# Shaping a nanobody against an archaeal DUF1670 protein

The starting design is a nanobody that sits against a largely helical surface of an archaeal DUF1670 domain-containing protein.

Target: MDIFDVLAAISARKNSFINSGINENNALMRAERDVSDEYHISLLDIRTLVGEKRNQKEVRRYRSQKV

Starting nanobody: EVQLLESGGGEVQPGGSLRLSCAASGFTVSSNLMSWYRQAPGKQREWVSTITPAGGTLYAESVKGRFTISRDNAKNTLYLQMSSLRAEDTAVYYCATLSAVDFSRGIGPGDPYWGQGTLVTVKP

The two are predicted to dock like this:
């Protein structure tokens, strides 16, 4: 298992669902299930890998290049 | 620029312990998904462990219960504590990251960045 391939697969599946008209939250949930099945990784591990939203705000602060 | 520098590798006896370090610059360790990979001679690189920005940890089955991933945000450094080492753990260990990942905002994984590696040899 390559964890970077797993993350890329989740992103690609989510984008495909969004492009077909599914909203962002449902698209992510479907992508998580599909990748969980395809890679034989528990859904709990997939959701751990994707992360809880609680810490995602800090990513924005550290990557912002504002003057 | 993104830089990852591993250290702490060396020779150990079976059952021994080592702690690997990965000093990061150009980005914040706590805000990025951080991973350890390893590559034994003649084999493909394999995933070892991951720590997420939220602090969640994942481990390959082959290292569960023996290895612990952690980070020190003040030092901007990733660690891998290895114990109960076996001959099959002999490999070059790489620190790696996927920057700019935020699924809640539609930001998918960016390009991976890799360190140069540190050699761990567990004597037979």
């Amino acid at each position: 298992m390559d964890i970077f391939d797993v993350l890329a697969a989740i992103s690609a599946r989510k984008n495909s669902f969004i492009n077909s008209g599914i909203n962002e939250n449902n698209a992510l949930m479907r992508a998580e299930r599909d990748v969980s099945d395809e890679y034989h990784i528990s859904l709990l591990d997939i959701r751990t890998l994707v992360g809880e939203k609680r810490n995602q705000k800090e990513v924005r602060r550290y990557r912002s290049q504002k003057v | 620029e993104v830089q990852l520098l591993e250290s702490g590798g060396g020779e150990v006896q079976p059952g021994g312990s080592l702690r690997l370090s990965c000093a990061a610059s150009g980005f914040t360790v706590s805000s990025n998904l951080m991973s350890w990979y390893r590559q034994a001679p003649g084999k493909q690189r394999e995933w070892v462990s991951t720590i997420t920005p939220a602090g969640g940890t994942l481990y390959a089955e082959s290292v569960k219960g023996r290895f612990t991933i952690s980070r020190d945000n003040a030092k901007n450094t990733l660690y891998l504590q290895m114990s109960s080492l076996r001959a099959e753990d002999t490999a070059v260990y790489y620190c790696a990251t996927l920057s700019a990942v935020d699924f809640s905002r539609g930001i998918g994984p960016g390009d991976p960045y890799w360190g140069q590696g540190t050699l761990v040899t567990v004597k037979p």

Numbering is sequential along each chain and follows no antibody scheme. All structures and outcomes here are computed predictions, untested in the laboratory.

Target Phe4 nestles among nanobody Ser35, Tyr37, Ala96, Leu98, Pro112 and Trp114. Framework Tyr37 also hydrogen-bonds to target Asp2 and the adjoining backbone. CDR2 rests against target Leu49, while CDR3 lies across the helix bearing target Leu7 and Ser11. Each candidate changes the current lead, initially this starting design.

## The CDR3 tip and its neighbours

Q: Nanobody Ser104 in CDR3 grazes target Glu24. What does S104T do?

A: The modelled interaction is essentially unchanged, so the lead stays. Threonine finds no lasting contact, suggesting that an extra methyl group adds too little reach.

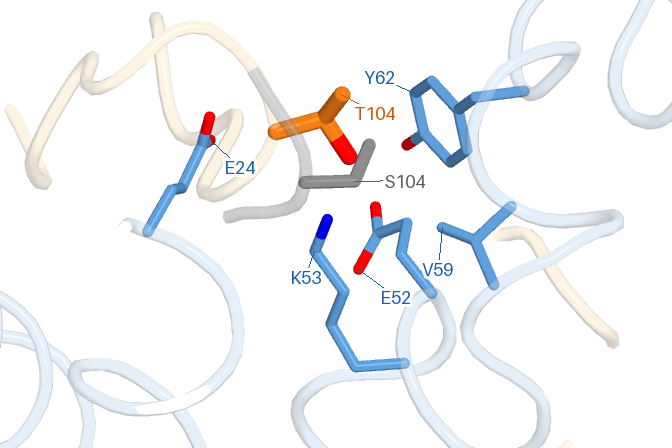
S104T near target Glu24, Glu52 and Lys53, with the old binder overlaid on the new pose (old side chain gray, new orange, target blue). Throughout, dashed lines are the polar contacts of just the one model drawn; some don't hold up in repeat predictions, and the text doesn't count them.

Q: Nanobody Ser35 touches target Phe4, and Gly106 skims target Lys14 and Glu24. Nanobody Phe103 lies against target Leu7, Ile10, Ser11, Leu28 and Val50, its backbone hydrogen-bonding to target Lys14. How do S35T, F103S and G106E fare together?

A: The candidate underperforms in silico and is dropped. No reliable binding arrangement emerges. Removing a ring from a hydrophobic patch is a plausible cause, but the three changes are not separated.

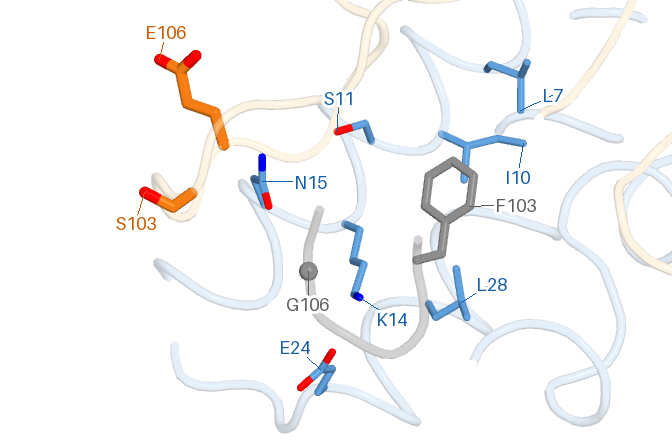
F103S and G106E laid onto the earlier pose, beside target Leu7, Ile10, Lys14 and Leu28.

Q: Asn32 in CDR1 has no stable target contact. What follows from N32Y?

A: The candidate ties in silico and is not kept. Despite its size, tyrosine finds no partner either.

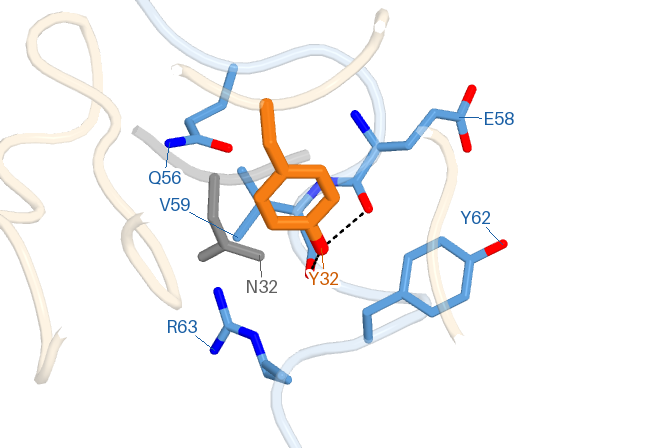
N32Y with target Val59, Tyr62 and Arg63.

Q: Pro109 in CDR3 rests on target Leu7, Ala8 and Ser11. How does P109L compare?

A: The modelled interaction holds steady, and proline stays. Leucine keeps target Leu7 and Ala8 but loses Ser11, so either nonpolar side chain seems able to cover this helix face.

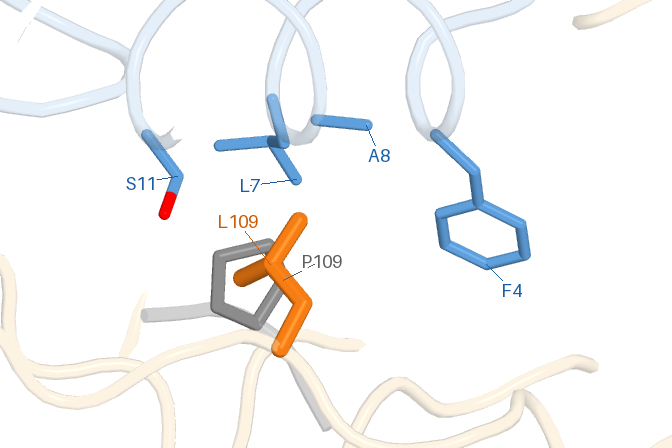
P109L beside target Leu7, Ala8 and Ser11.

## CDR2 and the interface rim

Q: Thr52 in CDR2 touches target Leu49, while nanobody Pro53 and Asp102 lack steady partners. What happens with T52Y, P53S and D102T?

A: The modelled interaction gets much weaker, and the changes are discarded. The nanobody can no longer be placed with confidence. Tyrosine may crowd target Leu49, or the other changes may disturb loop shape.

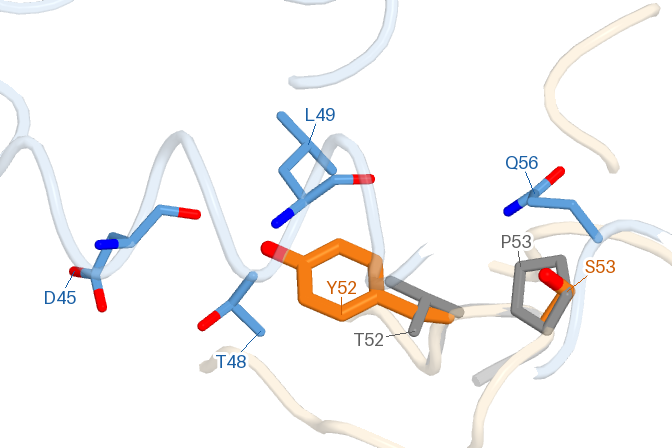
T52Y and P53S laid onto the earlier pose, near target Asp45, Thr48 and Leu49.

Q: Arg105 in CDR3 has no consistent partner. What does the charge reversal R105E bring?

A: Predicted performance is similar, so arginine remains. Glutamate merely brushes target Glu24, suggesting that charge here matters little in this arrangement.

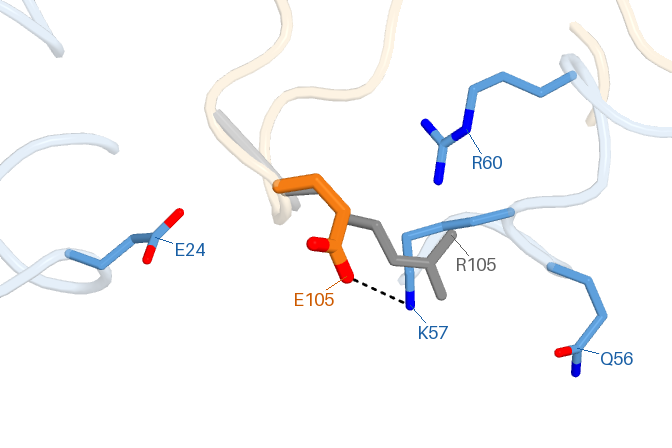
R105E with target Glu24, Lys57 and Arg60.

Q: Thr28 in CDR1 makes no lasting target contact. How does T28S fare?

A: It matches the current lead in silico without replacing it. Serine is equally unengaged, so the lost methyl group probably contributes little.

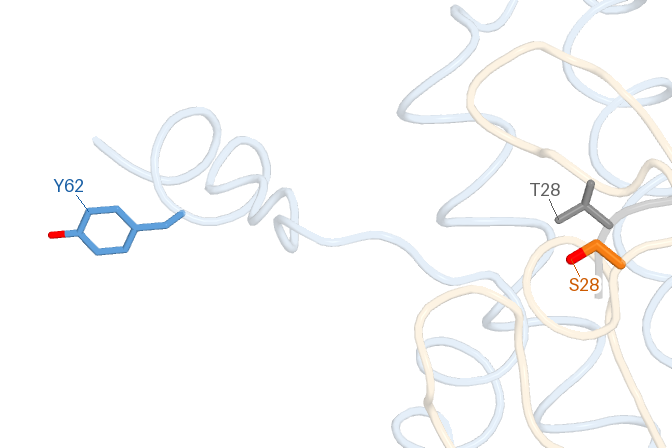
T28S with target Tyr62.

Q: Ala100 in CDR3 has no stable contact. What is the effect of A100E?

A: The modelled interaction is about the same, and alanine stays. The added carboxylate finds no steady partner on the target.

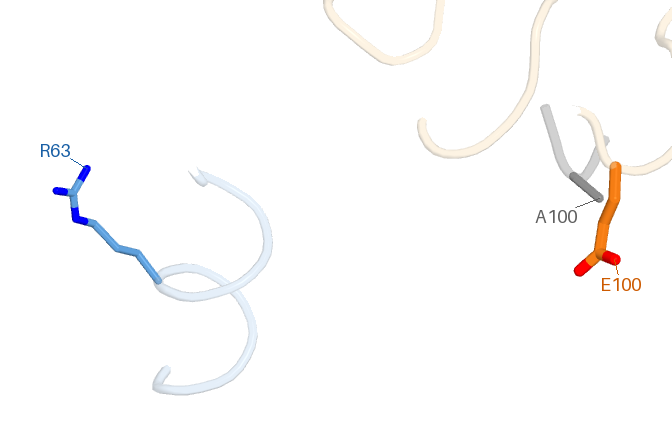
A100E with target Arg63.

## CDR1 and the helix-facing side of CDR3

Q: Nanobody Asn32 is unengaged, Ser35 touches target Phe4, and Phe103 covers the hydrophobic patch. What comes of N32D, S35A and F103L?

A: The candidate draws level in silico and is not adopted. Aspartate stays free, and alanine still meets target Phe4. Leucine retains target Ile10, Ser11, Val50 and the backbone bond to Lys14, but loses Leu7 and Leu28. A smaller hydrophobic residue apparently suffices in this combination.

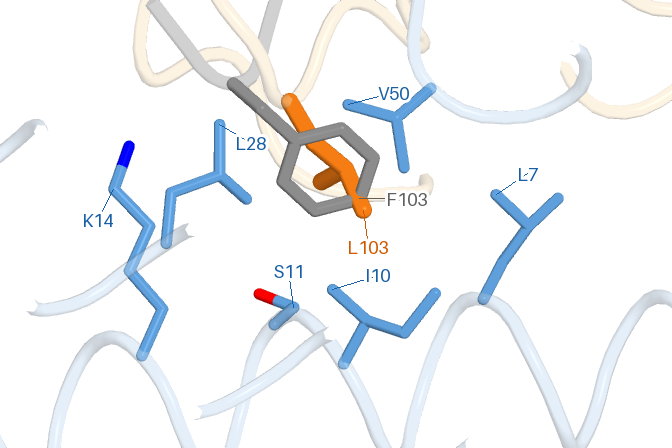
F103L among target Leu7, Ile10, Leu28 and Val50.

Q: Nanobody Thr28 and Ser31 lack steady contacts, and Gly108 skims target Ser11. How do T28I, S31A and G108E compare?

A: Predicted performance hardly moves, and the lead stands. The nanobody shifts, but both CDR1 positions stay unengaged and glutamate only grazes target Ser11, consistent with a peripheral role.

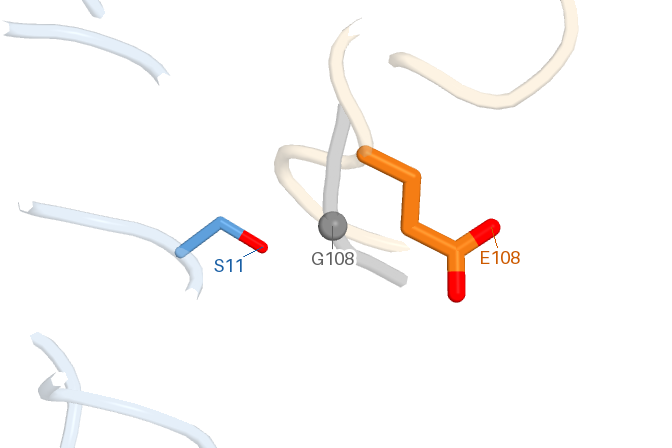
G108E beside target Ser11.

Q: Nanobody Ser30, Ser31 and Asp102 have no consistent target partners. What do S30G, S31E and D102F do?

A: The modelled interaction gets weaker, so none is kept. No dependable placement emerges, and the original contacts do not explain why.

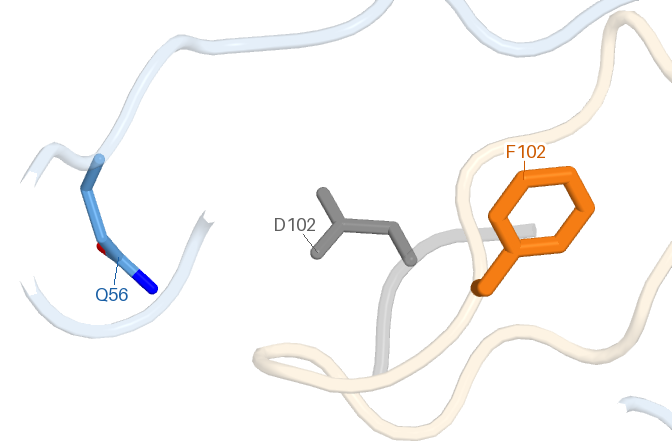
D102F with target Gln56.

Q: Gly106 in CDR3 lightly contacts target Lys14 and Glu24. What follows from G106N?

A: The result is a tie in silico, and glycine stays. Asparagine hydrogen-bonds to target Asn15, while nanobody Tyr37 loses its bond to the target Phe4 backbone. Gain and loss may cancel.

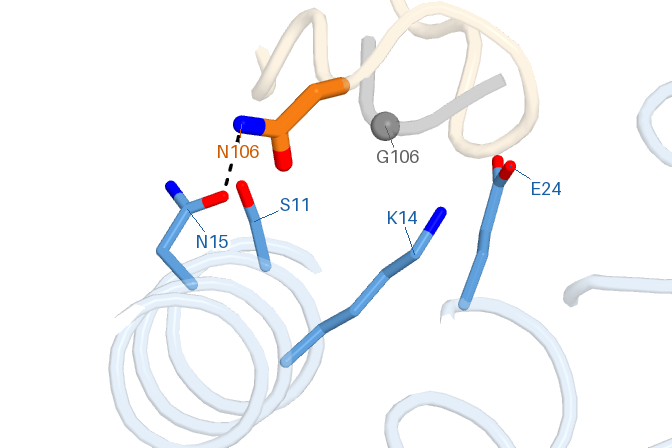
G106N near target Lys14, Asn15 and Glu24.

Q: Nanobody Ser31 and Ser99 lack lasting contacts, while Gly108 brushes target Ser11. How do S31V, S99Y and G108S fare?

A: This candidate underperforms in silico and is set aside. Its placement is uncertain. Added bulk or lost glycine flexibility could distort the loops, but no single change can be blamed.

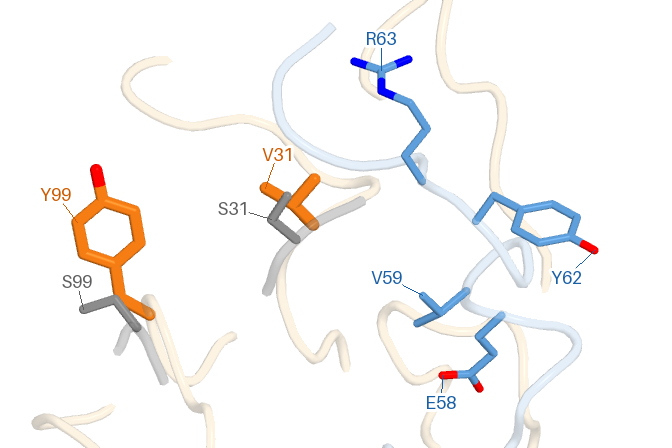
S31V and S99Y with target Glu58, Val59, Tyr62 and Arg63.

## CDR3 and the surrounding loops

Q: Nanobody Ser104 still only grazes target Glu24. What does S104Y do?

A: It outperforms in silico and becomes the current lead. The nanobody repositions, and tyrosine lies against target Leu28, Val50, Glu52 and Lys53, hydrogen-bonding to the backbone of target Gly51. Its long, hydroxyl-tipped ring probably reaches a surface that serine and threonine cannot.

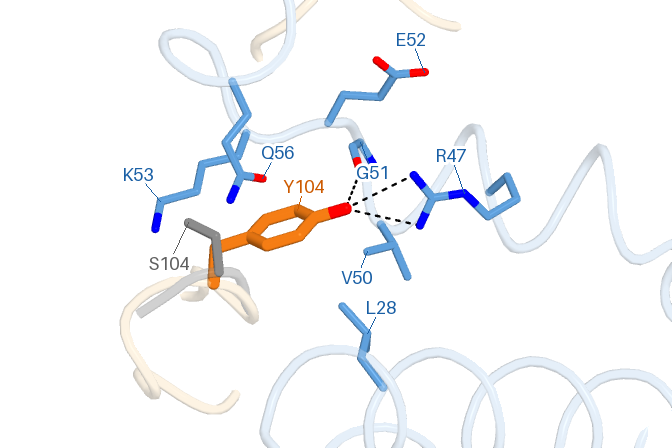
S104Y with target Leu28, Val50, Gly51, Glu52 and Lys53.

Q: In the lead carrying Tyr104, Ser30 is unengaged, Leu98 touches target Phe4 and Leu7, and Gly108 skims target Ser11. What happens with S30G, L98V and G108P?

A: The modelled interaction gets stronger, and all three are carried forward. The nanobody shifts again: valine keeps only target Phe4, glycine stays free, and proline grazes target Ser11. Nanobody Tyr37 loses its bond to the target Phe4 backbone. These contacts do not explain the gain. Proline might stiffen CDR3, or valine allow closer seating, but neither is tested alone.

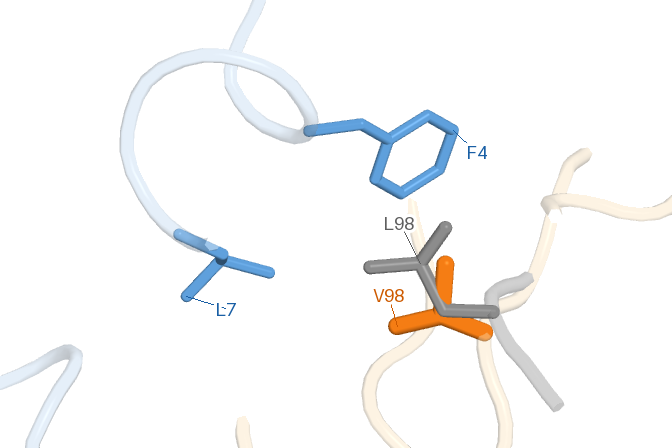
L98V beside target Phe4 and Leu7, with the old binder overlaid on the new pose.

Q: Nanobody Arg105 now hydrogen-bonds to the backbone of target Arg54. How does R105S compare?

A: It performs comparably in silico, so arginine stays. Serine bonds to target Arg63 instead. Nanobody Tyr37 regains its bond to target Phe4 and Thr52 meets target Leu49, while Phe103 loses target Leu28, apparently an even trade.

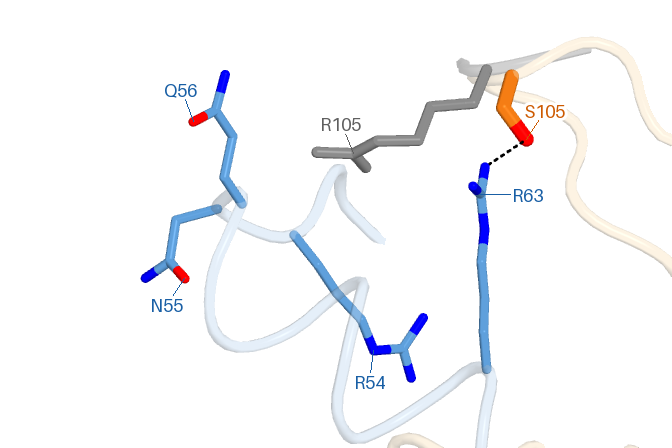
R105S near target Arg54 and Arg63.

Q: Nanobody Ser31 has no steady partner, Gly56 skims target Thr48, and Tyr113 brushes target Tyr62. What do S31D, G56P and Y113L bring?

A: The candidate underperforms by a wide margin in silico and is dropped. Aspartate stays unengaged, proline still skims target Thr48, and leucine has no stable contact. The nanobody shifts, and its Phe103 loses target Ser11, Leu28 and the bond to Lys14. This indirect disruption may explain the decline, though the responsible change is unknown.

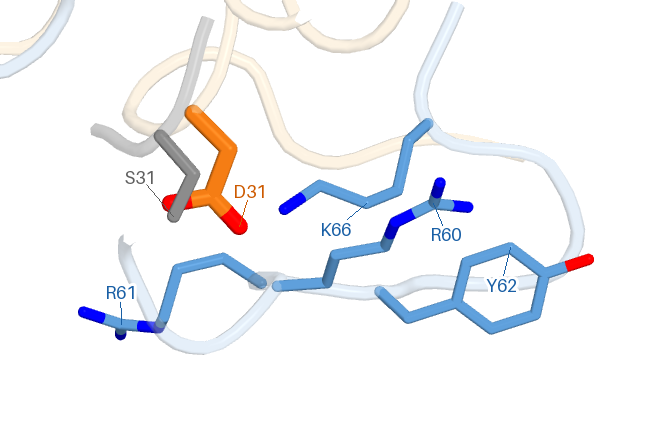
S31D with target Arg60, Arg61, Tyr62 and Lys66.

## The whole interface

The best design carries S30G, L98V, S104Y and G108P. It far outperforms the start in silico, and its interface is predicted with moderate confidence.

Final nanobody: EVQLLESGGGEVQPGGSLRLSCAASGFTVGSNLMSWYRQAPGKQREWVSTITPAGGTLYAESVKGRFTISRDNAKNTLYLQMSSLRAEDTAVYYCATVSAVDFYRGIPPGDPYWGQGTLVTVKP

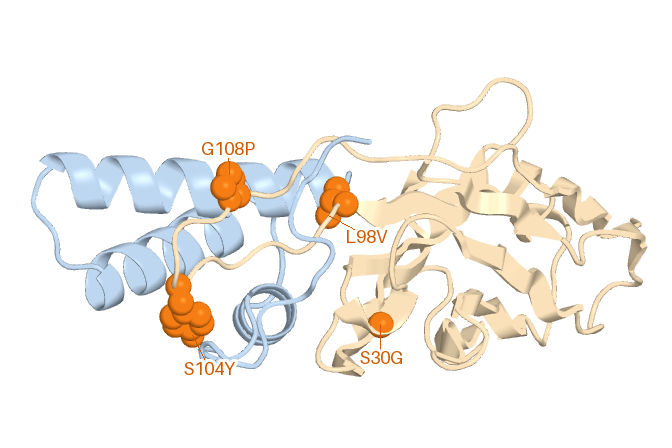
The final complex, with the target pale blue, the nanobody pale orange and changed side chains as orange spheres.

The predictions favor a hydrophobic cradle for target Phe4, built from nanobody Tyr37, Ala96, Val98, Pro112 and Trp114, with Tyr37 also hydrogen-bonding to target Asp2. Nanobody Trp47, Leu33 and Leu58 extend the nonpolar cover to target Ile3, Leu7 and Leu49, respectively.

In CDR3, they favor a hydrophobic side chain at 103, a nonpolar one at 109, and tyrosine at 104, the only change shown to help alone. Nanobody Gly30, Val98 and Pro108 are supported only as a set, while position 105 tolerates varied chemistry.

They disfavor combinations that make nanobody position 103 small and polar, dislodge it, put bulk at 52 or 99, or replace Asp102. These warnings come from grouped changes, but they suggest that even residues without target contacts are not automatically safe to alter.